Side-chain substitutions in a minibinder against a ribonuclease P protein

The surface this binder covers on the ribonuclease P protein component from Spirochaetales spans helices, strands and loops, with many lysines and arginines around a patch of nonpolar side chains. The binder has 91 residues and meets this surface with three helices and a loop.

Target sequence: MGTDLVRTGRFTREERIKRSADIQNLFKTGKRVGVSGAKMFVLPNNTDKNRIAFTLPRGYGNAVERNRSKRVSREAYRYFKAFLNTGYDMIFLVYPGNDSFRTRCAQFRYLCQKAGILSL

Starting binder sequence: QIYADEYGFRVRGTKQEAINFGLDRLQKRLDDDEEDEEKDETIIYFYLLLERYFEKQSGGAPDDEVVDLYLSREEFDQILARAEAEAKKDQ

This is the structural model for those sequences.
């Protein structure tokens, strides 16, 4: 009975984009996919691991609302990460709107599918 | 085509090409070896503000259209200062 640690849904420091140059390359050359209320930027990263940043546009809301939204995005990522192809950097951008976990998961799943990184 | 001087930069190209040049200029101003969540957030907000800026300047031109785009040094500095302020709110 083996358990894949990725299935636990943890978001670790190694899953964060660490270098400013990597963030800039995502914006310069990354694949862009969109859906109502959200966007994703995706770029191969020459490793066997995925890294992701969660962001919101200017004016999304107050600090409490922004932190909650980022937490919902992190939880959606944790739910799906076992089903993603590895080796990609991602930025997940969410606009104001429905902040439910269900909606966020639908947005994330669809964007990953459009980006071609969903292994389901 | 990019022309840059002490007063700003002009791009005859797509909005993304102008954004890319703006990001190159930002990278020269940042200490690129320092890991810092606030710096990472600054870059993200700078990109978003810059994208909006050129979207507005181009009047919503299609992404593949070649247009003349301009960003003054003062506007660059204002966008950067705003991005830094937004990054602090998220820390």
């Amino acid at each position: 009975m083996g358990t894949d640690l990725v299935r636990t849904g943890r978001f670790t420091r190694e899953e964060r984009i660490k270098r400013s140059a990597d963030i800039q390359n995502l914006f310069k050359t990354g694949k862009r996919v969109g859906v109502s209320g959200a966007k994703m930027f995706v770029l191969p990263n020459n490793t066997d691991k995925n890294r992701i940043a969660f962001t919101l546009p200017r004016g999304y809301g107050n600090a409490v609302e922004r932190n909650r939204s980022k937490r919902v995005s992190r939880e959606a990522y944790r739910y799906f990460k076992a089903f993603l192809n590895t080796g990609y950097d991602m930025i997940f951008l969410v606009y104001p709107g429905n902040d439910s976990f269900r909606t966020r998961c639908a947005q994330f799943r669809y964007l990953c599918q459009k980006a071609g990184i969903l292994s389901l | 085509q990019i022309y840059a001087d002490e007063y700003g930069f002009r791009v005859r190209g797509t909005k993304q090409e102008a954004i890319n040049f703006g990001l190159d200029r930002l990278q020269k101003r940042l200490d690129d070896d320092e890991e810092d969540e606030e710096k990472d957030e600054t870059i993200i907000y700078f990109y978003l503000l810059l994208e909006r800026y050129f979207e507005k300047q181009s009047g919503g031109a299609p992404d593949d259209e070649v247009v003349d785009l301009y960003l003054s040094r003062e506007e660059f500095d204002q966008i950067l200062a705003r991005a830094e302020a937004e990054a602090k709110k998220d820390q």

All structures and outcomes here are computed predictions, not experimental measurements. Each candidate is made from the best design so far, called the parent sequence, and is compared with it. Residues belong to the binder unless marked as the target's.

1. Predicted affinity after N20->D stands below that of the parent sequence. In the first helix, N20 rests against target K28. An aspartate might be expected to pair with that lysine, but the candidate cannot be placed reliably on the target, so contacts do not explain the loss. N20 stays.

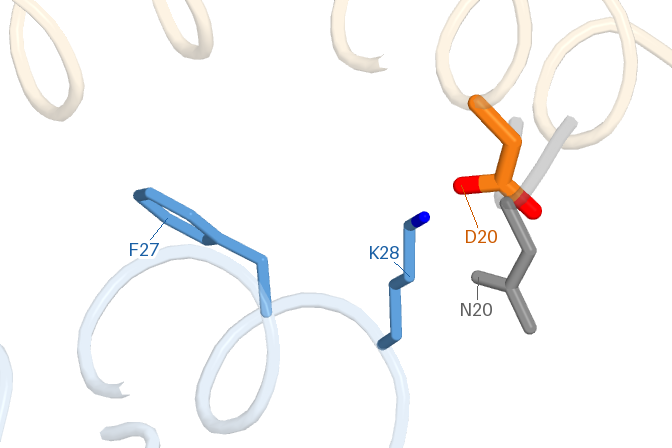
N20->D beside target F27 and K28, with the old side chain in gray, the new one in orange and target residues in blue. Throughout, dashed lines are the polar contacts of just the one model drawn; the discussion ignores those that don't recur across predictions.

2. If E86->L is introduced, the predicted verdict for binding is essentially no change. In the third helix, E86 lies against target R58 and forms a salt bridge with it. Leucine keeps the packing without the charge, which suggests that this bridge adds little. The parent sequence is retained.

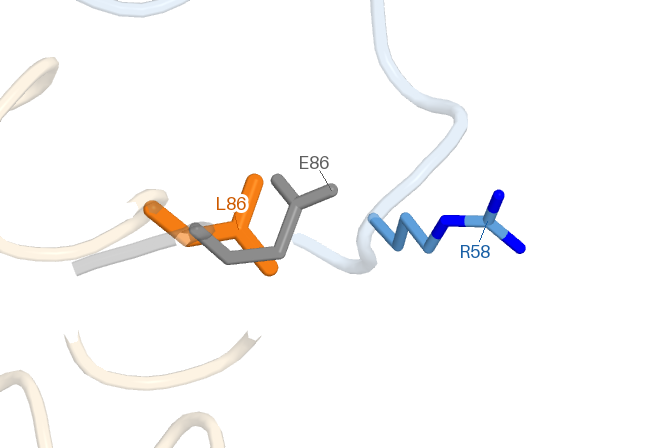
E86->L next to target R58.

3. Under D40->V, the computed affinity of this binder moves sharply upward. In the second helix, D40 lies against target I23, whereas valine fits against target K18, R19 and I23. Nearby, E35 gains contact with target R19 and D36 forms a backbone-to-backbone hydrogen bond with target K18, although E37 loses its packing against target R16. Valine probably avoids the cost of burying a charge and lets the adjoining loop settle. This candidate becomes the parent sequence.

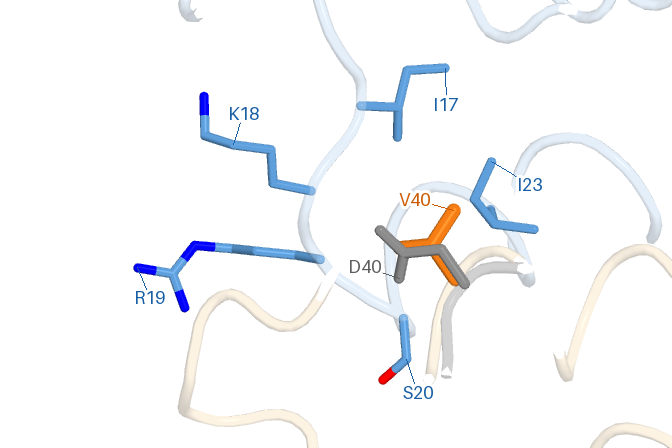
D40->V among target I17, K18, R19, S20 and I23.

4. It seems that V40->D/Y45->S, when placed in the parent sequence, is very unfavorable to predicted binding. The restored aspartate only grazes target I17, S20 and I23, and serine loses the hydrogen bond from Y45 to target R66. The recently gained loop contacts disappear, as does the contact of I44 with target I23. Losing valine could account for much of the drop, leaving the share of serine unknown. Neither substitution is kept.

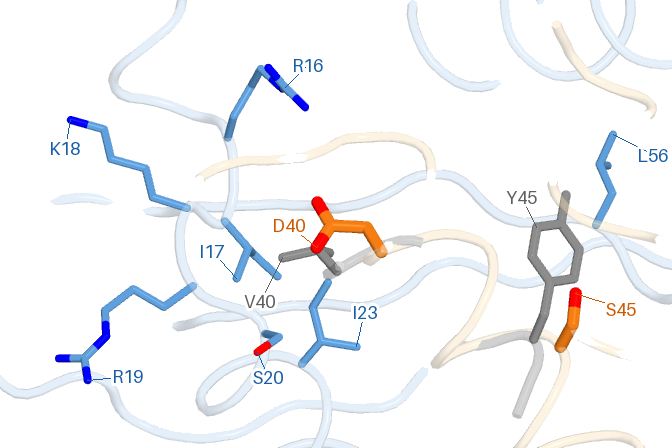
V40->D/Y45->S with target R16 through S20, I23 and L56.

5. Bearing the E37->Q substitution, the binder is predicted to bind the target less strongly. At the start of the second helix, E37 forms a salt bridge with target R16 and leans on target K18. Glutamine, similar in size but neutral, holds neither contact and merely brushes target I17. The charge appears to matter here, and E37 stays.

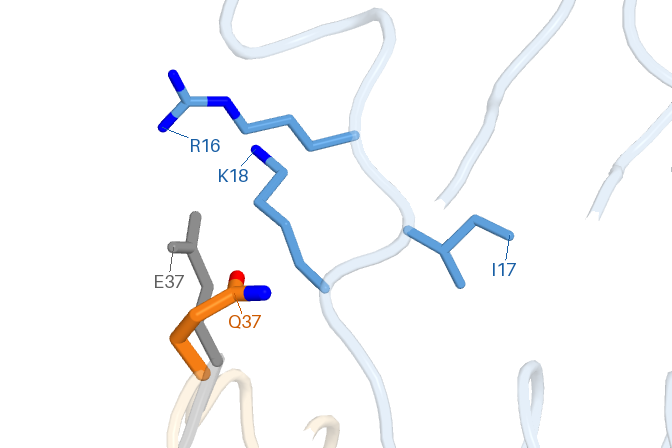
E37->Q near target R16, I17 and K18.

6. In terms of modelled binding, D32->Q/E86->R is neither a gain nor a loss relative to the parent sequence. Loop position 32 has no lasting target contact before or after. At position 86, arginine gives up the salt bridge to target R58 and brings a like charge near target R66. That position again looks tolerant, though the two substitutions could mask each other. Neither is carried forward.

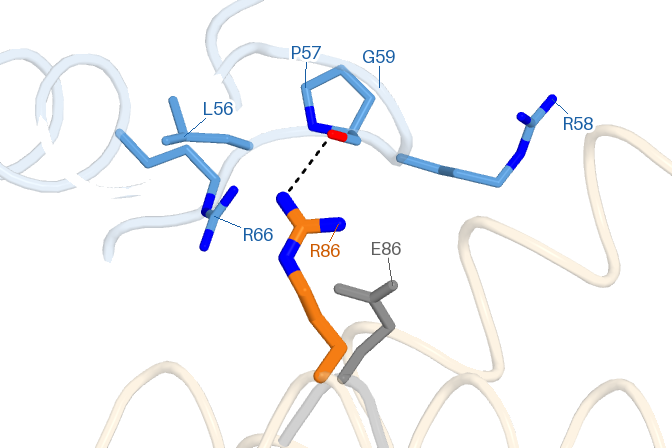
E86->R with target L56 through G59 and R66.

7. Predicted affinity after E37->D/R82->E stands level with that of the parent sequence. The shorter aspartate keeps the salt bridge to target R16 but no longer rests on target K18. In the third helix, E82 replaces a like-charge encounter with target R58 by a salt bridge. E86 also gains a bridge to target R66, while Q16 loses packing against target R32. Gains and losses may cancel, or each may be small. The parent sequence is unchanged.

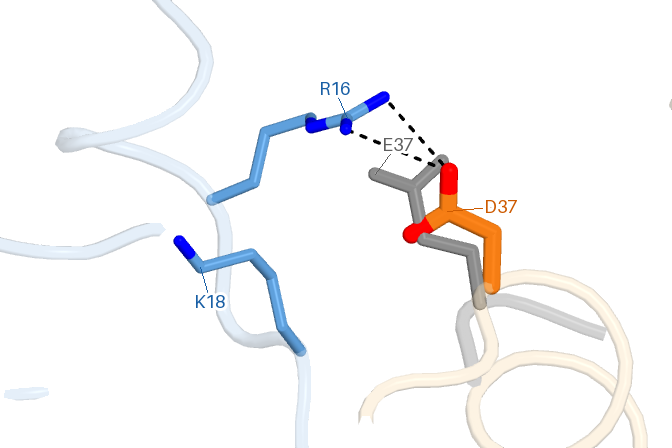
E37->D beside target R16 and K18.

8. If E37->Y is introduced, the computed verdict for binding is impairment. Tyrosine lies against target R16 and K18 but cannot form the salt bridge that glutamate makes with the arginine. Together with the glutamine and aspartate candidates, this suggests that contact alone does not replace a negative charge at this position. E37 is retained.

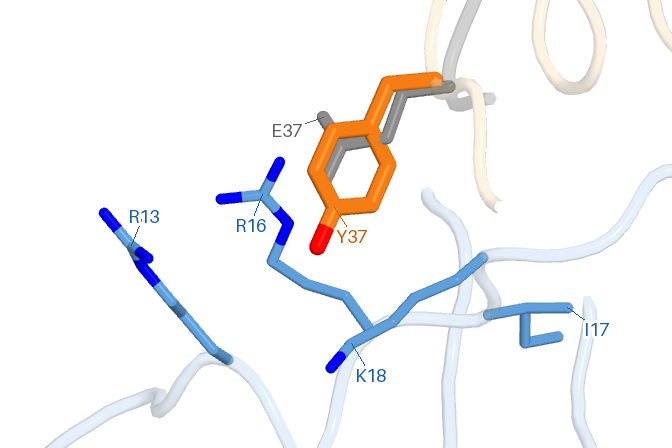
E37->Y with target R13, R16, I17 and K18.

9. Under D36->Y, the predicted affinity of this binder moves steeply downward. The backbone hydrogen bond to target K18 gives way to a glancing contact, and both E35 and V40 lose their packing against target R19. Because the lost bond belongs to the main chain, the side chain probably acts indirectly: aspartate may support a loop shape that a bulky ring disturbs. D36 stays.

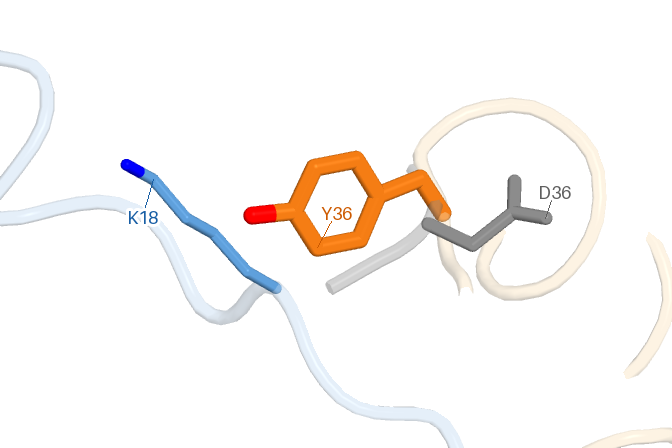
D36->Y next to target K18.

10. It seems that D24->N, when placed in the parent sequence, is inconsequential for predicted binding. The salt bridge from this first-helix position to target K28 becomes a hydrogen bond, and Q27 gains a hydrogen bond to the same lysine. These neutral partners plausibly make up for the lost charge pair. The substitution is not adopted.

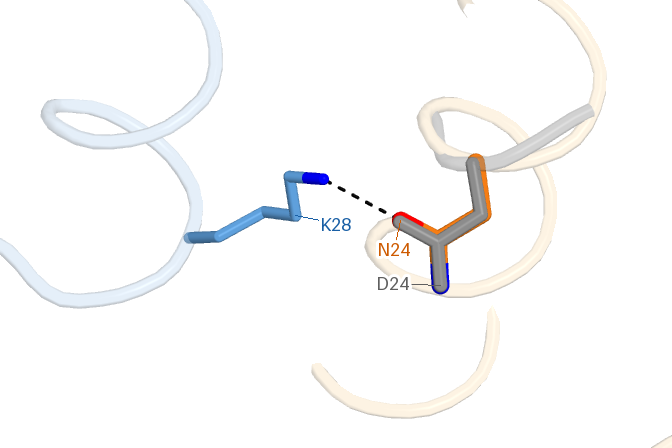
D24->N beside target K28.

11. Bearing the I44->M substitution, the binder is expected to bind the target more strongly. From the second helix, I44 covers target I23, F27 and T55. Methionine keeps these contacts and also reaches target A53 on a strand. Its longer, unbranched and flexible side chain likely fills this largely nonpolar patch more fully. This candidate becomes the parent sequence.

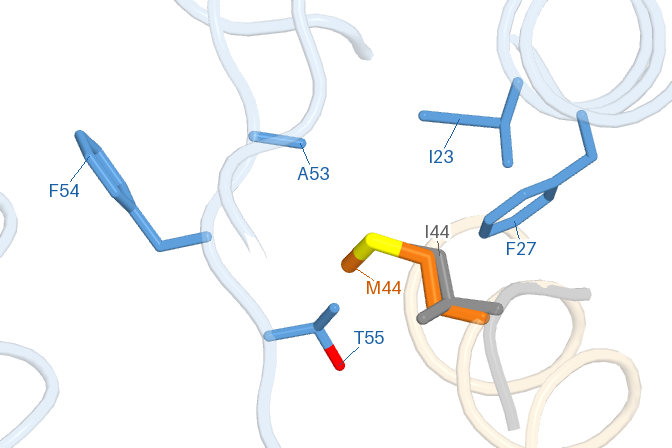
I44->M among target I23, F27, A53, F54 and T55.

12. In terms of predicted binding, M44->F/Y45->W is a large step backward from the parent sequence. Beforehand, M44 occupies the nonpolar patch and Y45 lightly touches target L56, R66 and K70. The candidate has no dependable bound arrangement, so its contacts are unknown. The larger, rigid side chains may crowd the interface, but neither can be blamed alone. Both are dropped.

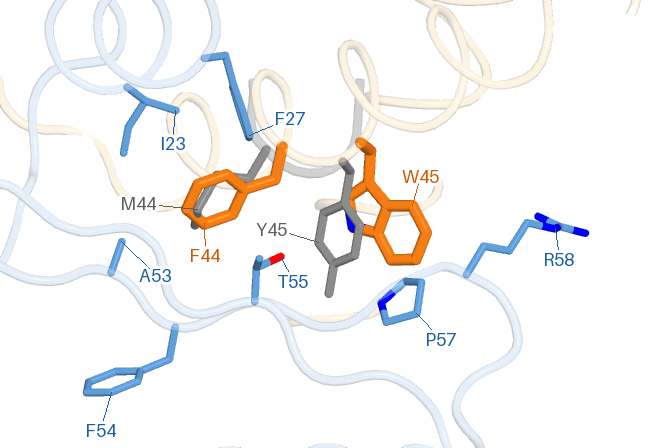
M44->F/Y45->W with target I23, F27, A53 through T55, P57 and R58.

13. Computed affinity after E41->K/Y47->F stands below that of the parent sequence. Both positions are in the second helix. Lysine loses the salt bridge from E41 to target K70 and finds no stable partner, while phenylalanine preserves the contacts of Y47 with target F27 and F41. M44 also loses touch with target I23. The charge reversal is the likelier cause, though it is not tested alone. Neither substitution is kept.

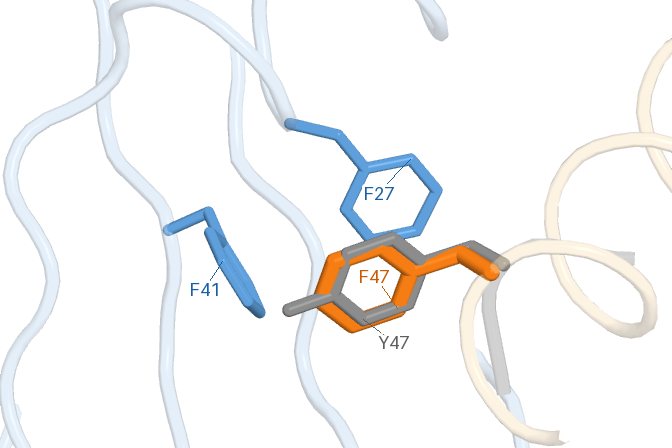
Y47->F beside target F27 and F41.

14. If L23->M/E35->W is introduced, the predicted verdict for binding is severe impairment. In the parent sequence, L23 in the first helix rests on target K28, and E35 in the loop forms salt bridges with target R13 and R19 while lying along target K18 and R19. Removing that acid may be costly, but the modelled complex is too uncertain to show what either new side chain does. The parent sequence stands.

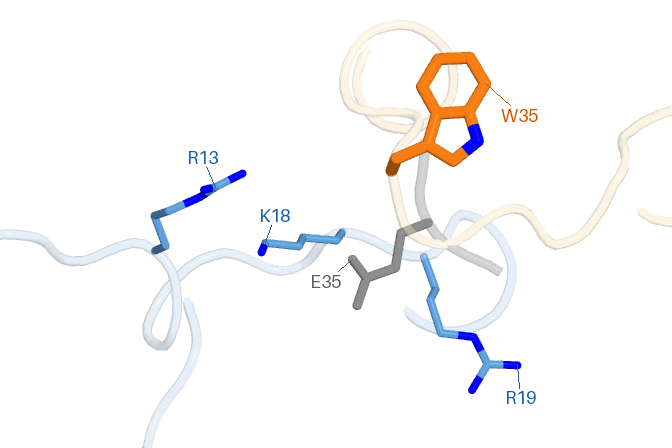
E35->W near target R13, K18 and R19.

15. Under I43->T/R82->E, the modelled affinity of this binder moves upward. In the second helix, I43 contacts target S20, I23, Q24 and F27. The smaller threonine retains packing only against target I23 but adds a hydrogen bond to target S20. E82 again turns a like-charge encounter with target R58 into a salt bridge. Both changes make chemical sense, but neither is tested alone, and R82->E gives no net gain alongside E37->D. Both substitutions enter the parent sequence.

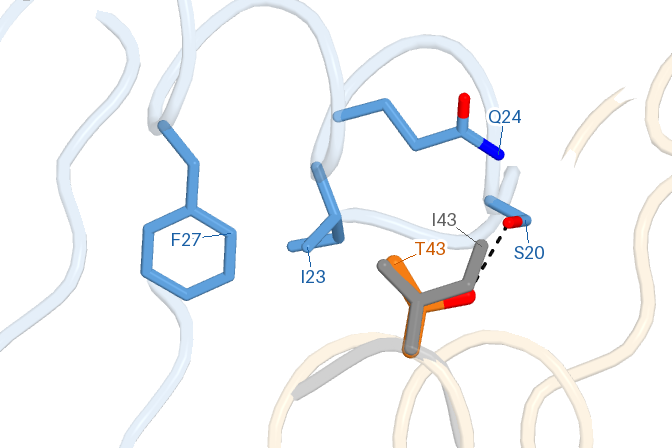
I43->T among target S20, I23, Q24 and F27.

16. It seems that D90->Q, when placed in the parent sequence, makes little difference to predicted binding. Near the end of the third helix, D90 forms salt bridges with target R66 and K70, whereas glutamine only skims target N67 and K70. Bridges so close to the chain end may be too mobile or exposed to contribute much. D90 is retained.

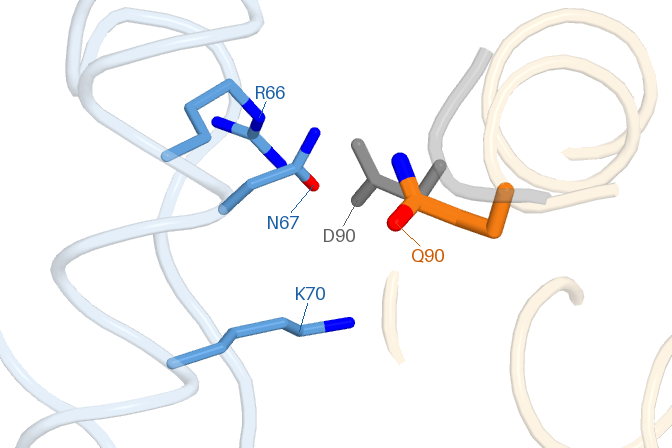
D90->Q with target R66, N67 and K70.

The best design overall is candidate 15, which carries D40->V/I43->T/I44->M/R82->E and is predicted, with a confidently modelled interface, to bind far better than the starting binder.

Final binder sequence: QIYADEYGFRVRGTKQEAINFGLDRLQKRLDDDEEDEEKVETTMYFYLLLERYFEKQSGGAPDDEVVDLYLSREEFDQILAEAEAEAKKDQ

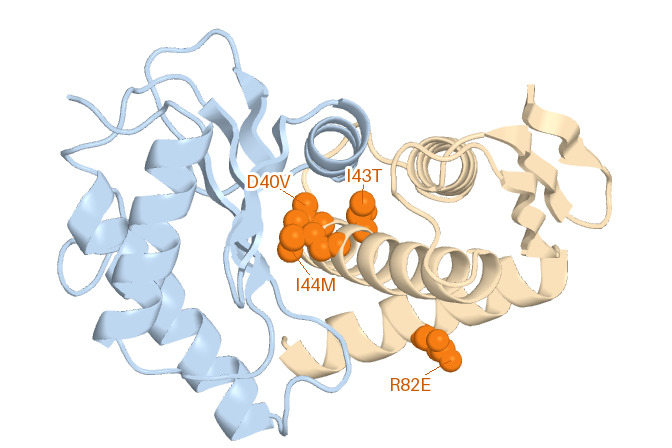
The whole final complex, with the target in pale blue, the binder in pale orange and the side chains that differ from the start as orange spheres.

Against this target, the predictions favor a nonpolar center on the binder's second helix, bordered by acids. The clearest preferences are for a compact hydrophobic side chain at position 40, against target K18, R19 and I23, and a flexible one at position 44, reaching target F27 and A53. Y47 and L48 extend this center over target F41 and L93. Threonine at 43, bonding to target S20, and glutamate at 82, facing target R58, are favored as a pair.

Around the center, the predictions favor aspartate at 36, whose backbone meets target K18, an acid at 37 for target R16, and asparagine at 20 beside target K28. Glutamates at 35 and 41 also look worth keeping, on the weaker evidence of paired substitutions. Acids are not equally useful everywhere on this basic surface: those at 24, 86 and 90 can each be replaced with little predicted effect, and aspartate at 20 or 40 is disfavored. The predictions also argue against tyrosine at 36 or 37 and against enlarging 44 and 45 together with aromatic rings.